The target is a HicB family antitoxin from a type II toxin-antitoxin system of Lactiplantibacillus: MLVSYPALFYYDSSESVPFFITFPDFKNSSTQGKNVTDAMAMATDWLGINGADYLENGHMIPAPSALAVISLKQNNPYPNDLHYDSEQSFKSMVLVDLEAYLNGKTKVQKKLSQFRSR

The starting design is a 68-residue minibinder: MEKLEDFTLGEIYSMIMGPKYIPEKIRALLTAESMKPVLEKHPSLKEALRKAAEIYPEEYGEILKELE

Co-folded model of the target and the binder:
């Protein structure tokens, strides 16, 4: 099941992990990323884990907002504390296959996890 | 008081991977004892905990050792 949700990617070069990522359609939602590629991967992973959990518990998953109605400024979850470089920060839709995360619960995981996980 | 079971999996993931703005009393819910059953159900959170311990070893280093 392919779904997509908007995410906000706040960049702050003073942090050891410069991207702080939030998901305006979900409460208390955040993750981090080292660079744009890692941040996009972390956002996909967050949505997959959380979205699959909604499905597995029979909960209604929130409808995705359109990018046009969200912004880094208006949807900043910590406006007094979260500082960001507006030129390096961005918003984007993030695509995820929720079915891939359903199977990740107790069976085959990522290749690396399968070889090194306990 | 609030308990770890009162949070969704996505919220727990957020607490682990983006702890910067999570209140200290909420982060204190993350203990080796509370995390063990969650990690057994959701192995992907173990990788999140490993990454978080690289960034915040004082906060998660001990927890990770107890779970290994």
């Amino acid at each position: 099941m392919l779904v997509s949700y908007p995410a906000l990617f706040y960049y702050d070069s003073s942090e050891s992990v410069p991207f702080f990522i939030t998901f305006p359609d979900f409460k208390n939602s955040s993750t981090q990323g080292k660079n744009v590629t890692d941040a996009m991967a972390m956002a996909t992973d967050w949505l997959g884990i959380n979205g699959a959990d909604y499905l597995e518990n029979g909960h209604m998953i929130p409808a995705p907002s359109a990018l046009a109605v969200i912004s880094l400024k208006q949807n900043n979850p910590y406006p007094n504390d979260l500082h960001y470089d507006s030129e390096q920060s961005f918003k984007s839709m993030v695509l995820v296959d929720l079915e891939a995360y359903l199977n990740g619960k107790t069976k085959v995981q990522k290749k690396l996890s399968q070889f090194r996980s306990r | 008081m609030e308990k770890l079971e009162d949070f969704t999996l996505g919220e727990i993931y957020s607490m682990i991977m983006g702890p910067k703005y999570i209140p200290e009393k909420i982060r204190a819910l993350l203990t080796a004892e509370s995390m063990k059953p969650v990690l057994e159900k959701h192995p992907s959170l173990k990788e999140a905990l490993r990454k978080a311990a690289e960034i915040y070893p004082e906060e998660y280093g001990e927890i990770l050792k107890e779970l290994e």

The site combines a helical face of the target, bearing Met42, Trp46, Ile49 and Asp53, with strand residues Phe20 and Ser30 to Gln32 and their neighbouring loops. The binder's first helix lies across this surface, flanked by the following loop and the fourth helix. All structures and changes in binding described here are computed predictions, not laboratory measurements. Each step starts from the best design so far, and substitutions are always in the binder.

The first step makes Glu11→Leu + Ser14→Thr + Met17→Asn + His42→Gln. Glu11 hydrogen-bonds to target Asn28, and Ser14 to target Trp46 and the backbone of Asn28 and Ser30. Met17 rests on target Thr31, while His42 grazes Lys105. Predicted affinity is lower, and the binder has no reliable placement. Disturbed hydrogen bonds are a plausible cause, though no single substitution can be blamed.

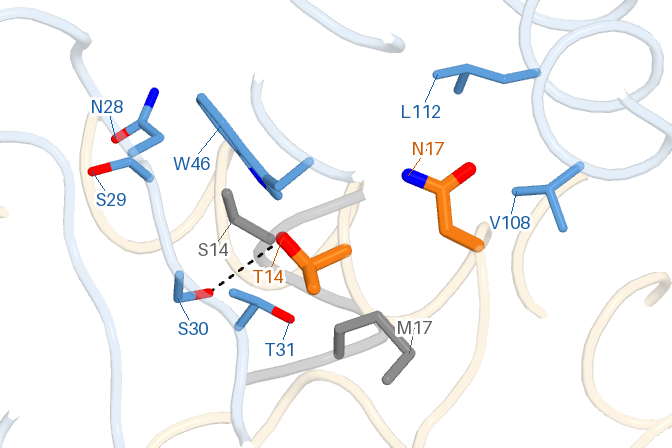
Ser14→Thr and Met17→Asn near target Asn28, Ser30, Thr31 and Trp46, with old side chains gray, new ones orange and target residues blue. The close-ups each come from a single predicted structure, whose polar contacts are dashed; the description keeps to bonds found in a majority of the models.

Gly18→Asn alters a loop residue whose backbone hydrogen-bonds to target Ser30. The design is predicted to bind more tightly, and the substitution is kept. Asn18 bonds to Ser30 and the backbone of Thr31, and lies against target Phe20, Thr31 and Gln32. Elsewhere, binder Lys51 gains contact with Met42, while Tyr21 leaves target Asp81 and Leu82. The small amide probably helps by filling space while pairing with the strand's polar groups.

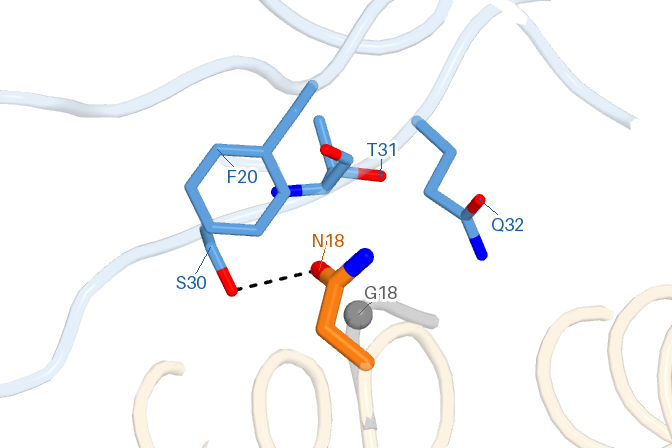
Gly18→Asn beside target Phe20, Ser30, Thr31 and Gln32.

Next comes Gly10→Ser + Tyr13→Ile, in the first helix. The Gly10 backbone hydrogen-bonds to target Trp46 and Asn50, and Tyr13 covers Trp46 and Ile49. By the model, this variant is far less likely to bind. No dependable complex emerges. So close an approach may leave little room for serine, and isoleucine may be a poor replacement for a broad ring.

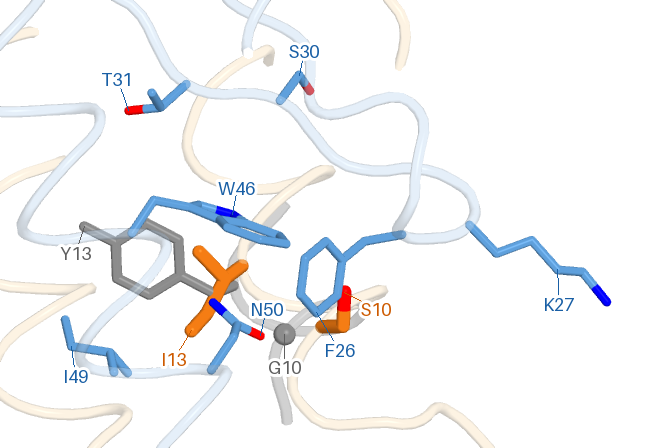
Tyr13→Ile and Gly10→Ser near target Trp46, Ile49 and Asn50.

Glu11→Tyr + Tyr13→Ile + Tyr21→Trp changes the partner of target Asn28, the ring over Trp46 and Ile49, and the loop residue against target Phe20 and Tyr78. Predicted affinity is much lower, with the binder's position uncertain. The recurrence of Ile13 casts suspicion on it, but does not isolate it.

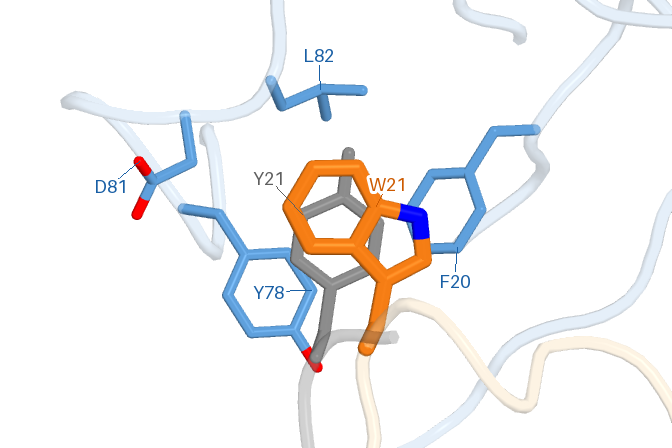
Tyr21→Trp among target Phe20, Tyr78, Asp81 and Leu82.

In Glu11→Thr + Lys20→Ala + Ile55→Trp, the original residues respectively hydrogen-bond to target Asn28, form a salt bridge with Glu15 and touch Val17. The result is predicted to bind far more weakly and cannot be placed with confidence. Either the loss of polar partners or the bulk of tryptophan could be responsible.

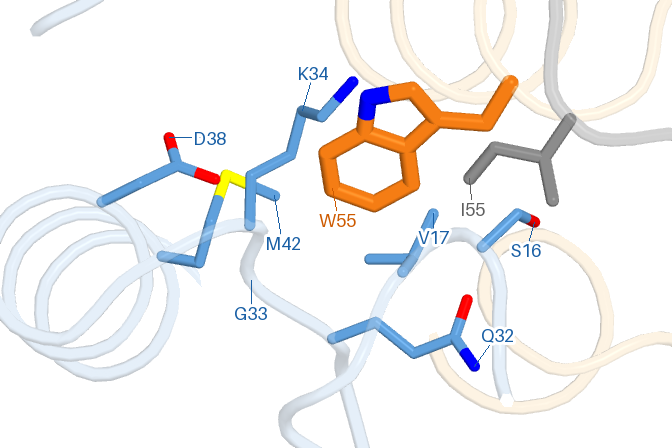
Ile55→Trp near target Val17, Gln32, Asp38 and Met42.

Leu9→Ile + Ser44→Glu involves two residues that lean on target Ile49, with Leu9 also meeting Asp53. Predicted affinity is higher, and both substitutions pass into the best design so far. The new side chains touch the same partners as the old, so the contacts do not explain the gain.

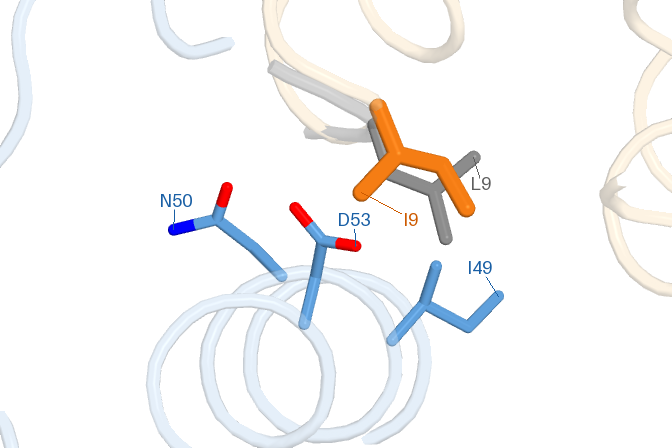
Leu9→Ile beside target Ile49, Asn50 and Asp53.

The next step is Ile9→Pro + Ile16→Leu + Pro19→Tyr + Ile55→Ala. Ile9 sits on target Ile49 and Asp53, and Ile55 on Val17 and Gln32; the other two have no lasting contact. The model finds binding much less likely and settles on no clear arrangement. Proline, lacking a backbone amide hydrogen, may distort the first helix, and alanine offers less hydrophobic surface.

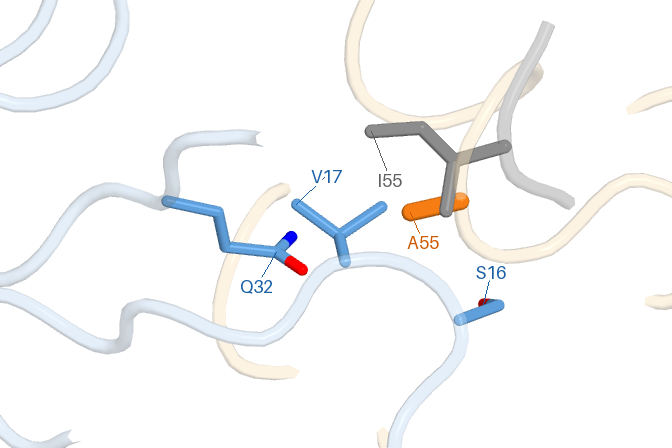
Ile55→Ala near target Ser16, Val17 and Gln32.

Ile9→Ala + Met17→Arg + Pro37→Ala + Glu44→Gln follows. Ile9 and Glu44 share target Ile49, Met17 lies against Thr31 and Met42 with its backbone bonded to Gln32, and Pro37 has no steady partner. Predicted affinity falls steeply. Ala9 retains only target Asp53, while Arg17 and Gln44 merely skim the surface. Binder Asn18 also loses its bond to Thr31, and Lys51 its contact with Met42, suggesting a general loosening.

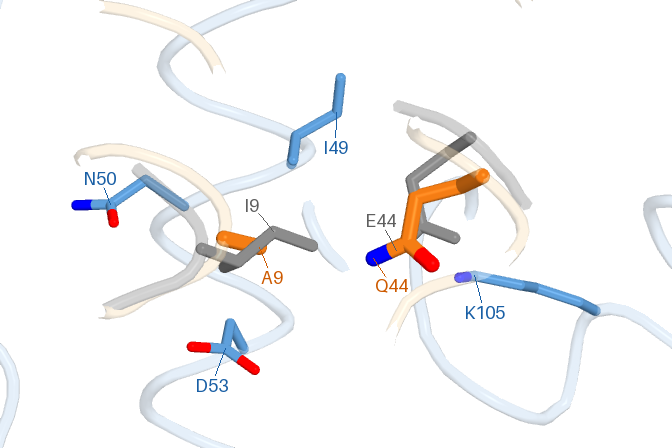
Ile9→Ala and Glu44→Gln with target Ile49, Asn50, Asp53 and Lys105.

Ile9→Tyr + Tyr13→Val puts a ring where a branched chain meets target Ile49 and Asp53, and a branched chain where a ring meets Trp46 and Ile49. Much weaker binding is predicted, without a trustworthy placement. The two neighbouring positions seem to need particular shapes as well as hydrophobicity.

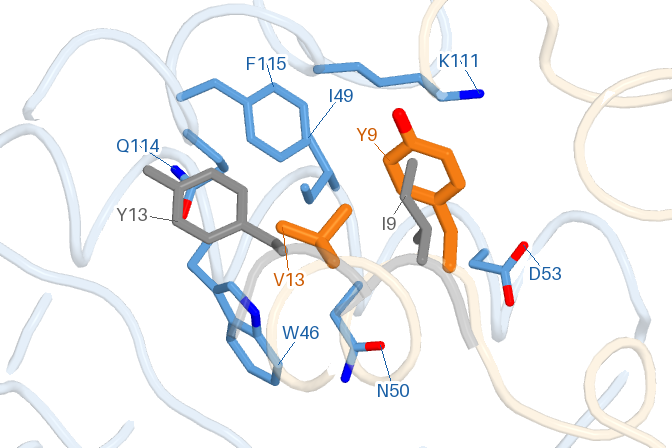
Ile9→Tyr and Tyr13→Val near target Trp46, Ile49, Asn50 and Asp53.

With His42→Tyr + Ile55→Met, the old histidine only brushes target Asp53, while the isoleucine contacts Val17 and Gln32. This design is less likely to bind, by the model. Tyr42 remains peripheral, and Met55 keeps Val17 but loses Gln32. Flexible methionine may fit less snugly, though the tyrosine could also contribute.

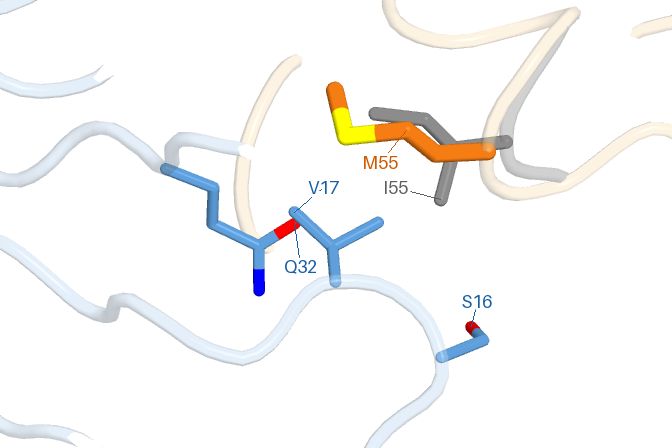
Ile55→Met beside target Ser16, Val17 and Gln32.

Lys51→Phe replaces a fourth-helix residue that lies along target Met42. Predicted affinity drops. The ring leaves Met42 and meets target Leu112 instead, which suggests that a long, flexible side chain suits this spot better than a rigid aromatic one.

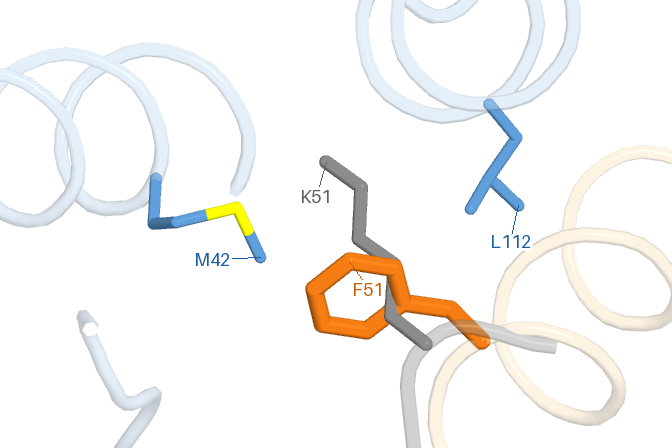
Lys51→Phe with target Met42 and Leu112.

Ile9→Pro + Met17→Leu + His42→Tyr alters the packing against target Ile49 and Asp53, the packing against Thr31 and Met42, and a glancing contact with Asp53. The variant is predicted to bind much more weakly, and its placement is unresolved. A proline within the helix is again a likely culprit, but the leucine cannot be cleared.

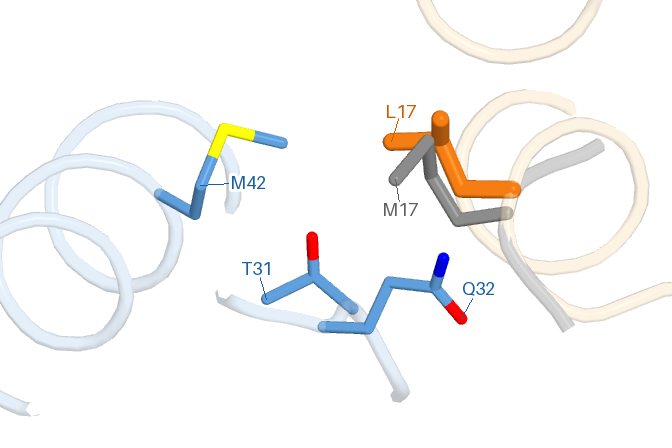
Met17→Leu beside target Thr31, Gln32 and Met42.

Ile9→Val + Gly10→Ile + Tyr13→Arg reworks the face that meets target Trp46, Ile49, Asn50 and Asp53. Predicted affinity is about the same, and the substitutions are not retained. The binder, however, sits differently: Val9 has no steady partner, Ile10 touches target His59, and Arg13 grazes Asn57. Bulk at position 10 may force the move, so this result does not show that the original arrangement tolerates these residues.

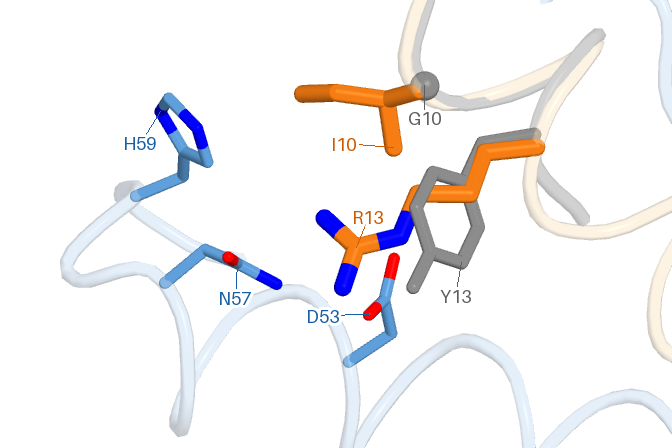
Tyr13→Arg and Gly10→Ile near target Asp53, Asn57 and His59, with the old binder laid onto the new pose.

Lys51→Arg keeps the positive charge on the side chain resting against target Met42. By the model, binding is about as likely as before, so lysine stays. Arginine preserves the Met42 contact and adds a salt bridge to target Asp38, but also approaches target Lys34. Attraction and repulsion may roughly cancel.

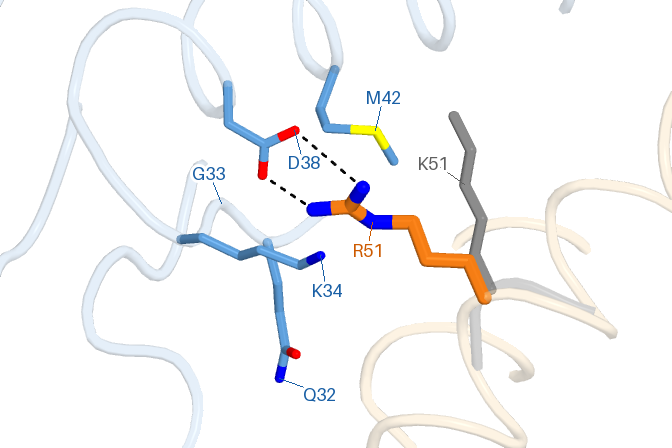
Lys51→Arg among target Gln32, Lys34, Asp38 and Met42.

Asn18→Ser + Lys51→Ser shortens the residue bonded to target Ser30 and Thr31 and the one touching Met42. Binding is predicted to be weaker. Ser18 keeps the hydrogen bonds and the contact with target Phe20 but no longer packs against Thr31. Ser51 has no lasting partner, and binder Met17 loses its backbone bond to Gln32. Side-chain reach appears to matter alongside hydrogen bonding.

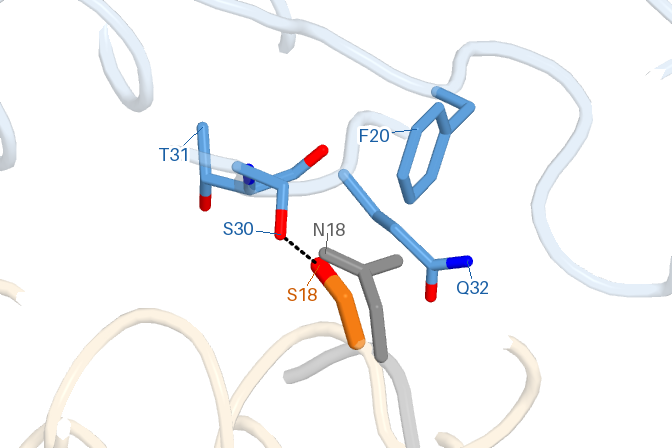
Asn18→Ser beside target Phe20, Ser30, Thr31 and Gln32.

In Met17→Arg + Asn18→Gly + Glu44→Lys, the first two original residues grip the target around Thr31, and the third touches Ile49. Predicted affinity is essentially unchanged, and the best design so far stands. Gly18 keeps only a backbone bond to Ser30, but Arg17 rests on Thr31 and pairs backbone to backbone with Gln32, and Lys44 finds target Tyr101. These contacts, with extra packing by binder Tyr13 and Lys20, may offset the missing asparagine.

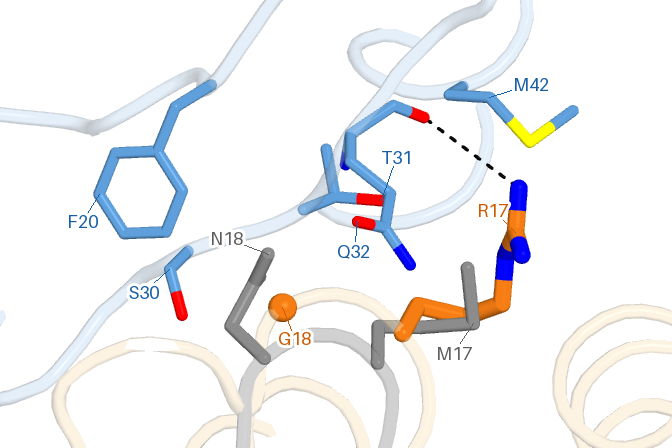
Asn18→Gly and Met17→Arg near target Phe20, Ser30, Thr31, Gln32 and Met42.

Arg27→Lys + Ser34→Gly + His42→Tyr + Lys51→Arg comes next. Arg27 and Ser34, in the second and third helices, have no steady target contact; His42 brushes target Asp53 and Lys51 lies on Met42. The design is predicted to bind far more tightly, and all four substitutions are carried forward. Arg51 again touches Met42 and pairs with Asp38 near Lys34, and now also hydrogen-bonds to target Gln32. The other three gain no contacts, and binder Glu11, Met17 and Glu44 each give up some. Since arginine alone made no clear difference, the gain seems to need its companions, perhaps through a shift in how the helices sit.

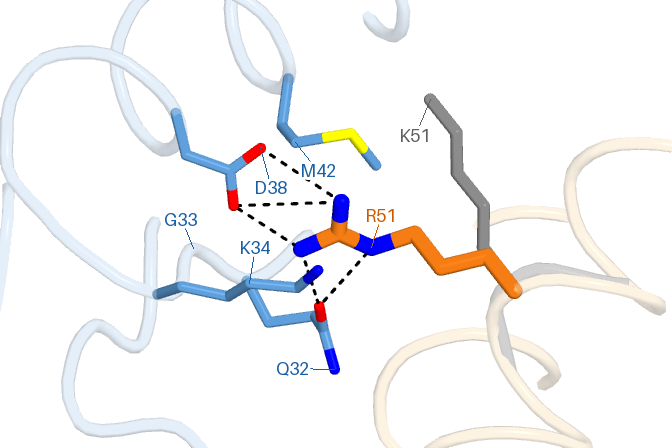
Lys51→Arg with target Gln32, Gly33, Lys34, Asp38 and Met42.

Tyr42→His + Arg51→Lys + Ile55→Ala changes the residue skimming target Asp53, the one engaging Gln32, Asp38 and Met42, and the one against Val17. Predicted affinity is far lower. Lys51 holds only Met42, Ala55 scarcely reaches the target, and binder Glu11 loses its bond to Asn28. As His42 remains marginal, the probable cause is reduced contact along the fourth helix.

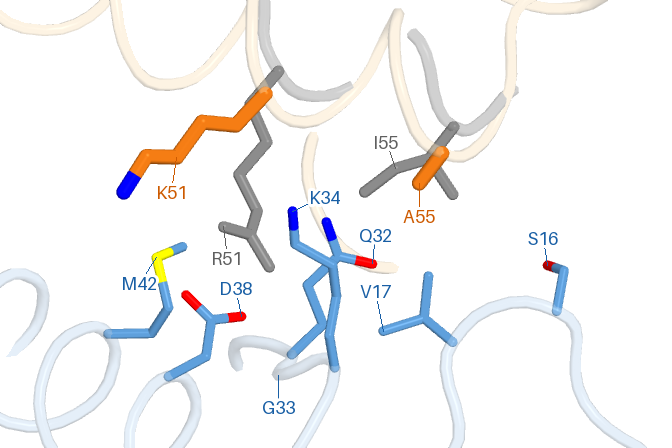
Arg51→Lys and Ile55→Ala near target Val17, Gln32, Asp38 and Met42.

Ile16→Leu + Pro37→Lys + Ala48→Val involves three helical positions without lasting target contacts. The model rates this design more likely to bind, and the substitutions are kept. Only Val48 reaches the target, lightly, at Ile49. However, binder Tyr13 now presses on Asp45, and Met17 packs against Thr31 and regains its backbone bond to Gln32. The benefit may be indirect, through internal packing or a more regular third helix.

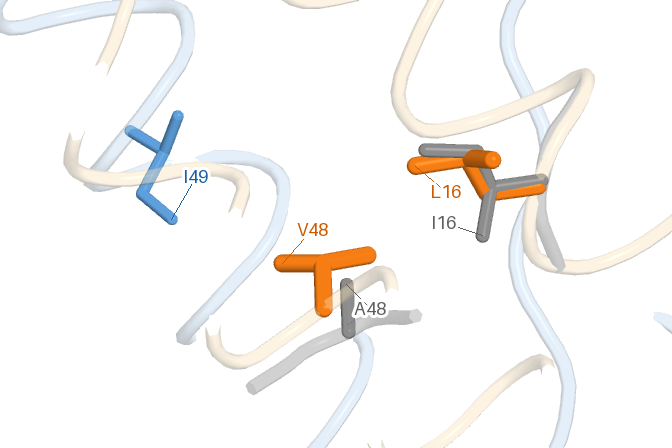
Ala48→Val and Ile16→Leu with target Ile49.

This design is the best overall, with a confidently modelled interface and a predicted affinity far above that of the start. It carries Leu9→Ile + Ile16→Leu + Gly18→Asn + Arg27→Lys + Ser34→Gly + Pro37→Lys + His42→Tyr + Ser44→Glu + Ala48→Val + Lys51→Arg.

Its sequence is: MEKLEDFTIGEIYSMLMNPKYIPEKIKALLTAEGMKKVLEKYPELKEVLRRAAEIYPEEYGEILKELE

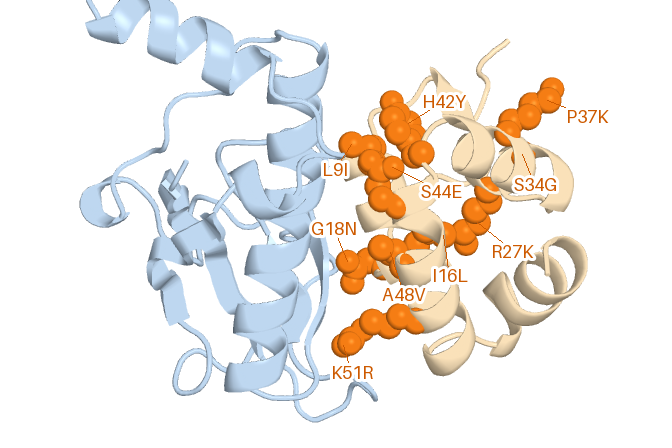
The whole final complex, with the target pale blue, the binder pale orange and side chains that differ from the start as orange spheres.

Against this target, the predictions favor a first helix fitted closely to the patch around target Trp46 and Ile49. That means a branched aliphatic residue such as isoleucine at binder position 9, glycine at 10 and a tyrosine ring at 13. Alongside, the target's stretch from Asn28 to Gln32 takes hydrogen bonds from binder Glu11, Ser14, Asn18 and the backbone of Met17, whose side chain adds packing. Asn18 has the clearest support, as the only substitution to raise predicted affinity on its own; the other preferences are inferred from combined changes.

Around this core, the favored binder has Lys20 paired with target Glu15, and Tyr21 against target Phe20 and Tyr78. Position 51 suits a long, positive side chain, with arginine spanning target Met42 and Asp38, though its advantage appears only alongside other substitutions. Binder Tyr56, never varied, hydrogen-bonds to Gln32. Isoleucine remains preferable at 55, since every variant replacing it is predicted to bind more weakly, although it is not among the final contacts. Binder Glu44 ends up near the like charge of target Glu56 and should not be read as a requirement.

The predictions disfavor designs with proline, alanine or tyrosine at 9, isoleucine or valine at 13, and a ring or a short side chain at 51. They favor preserving the central contacts while exploring the positions behind them, where substitutions can raise predicted affinity with hardly any direct contact.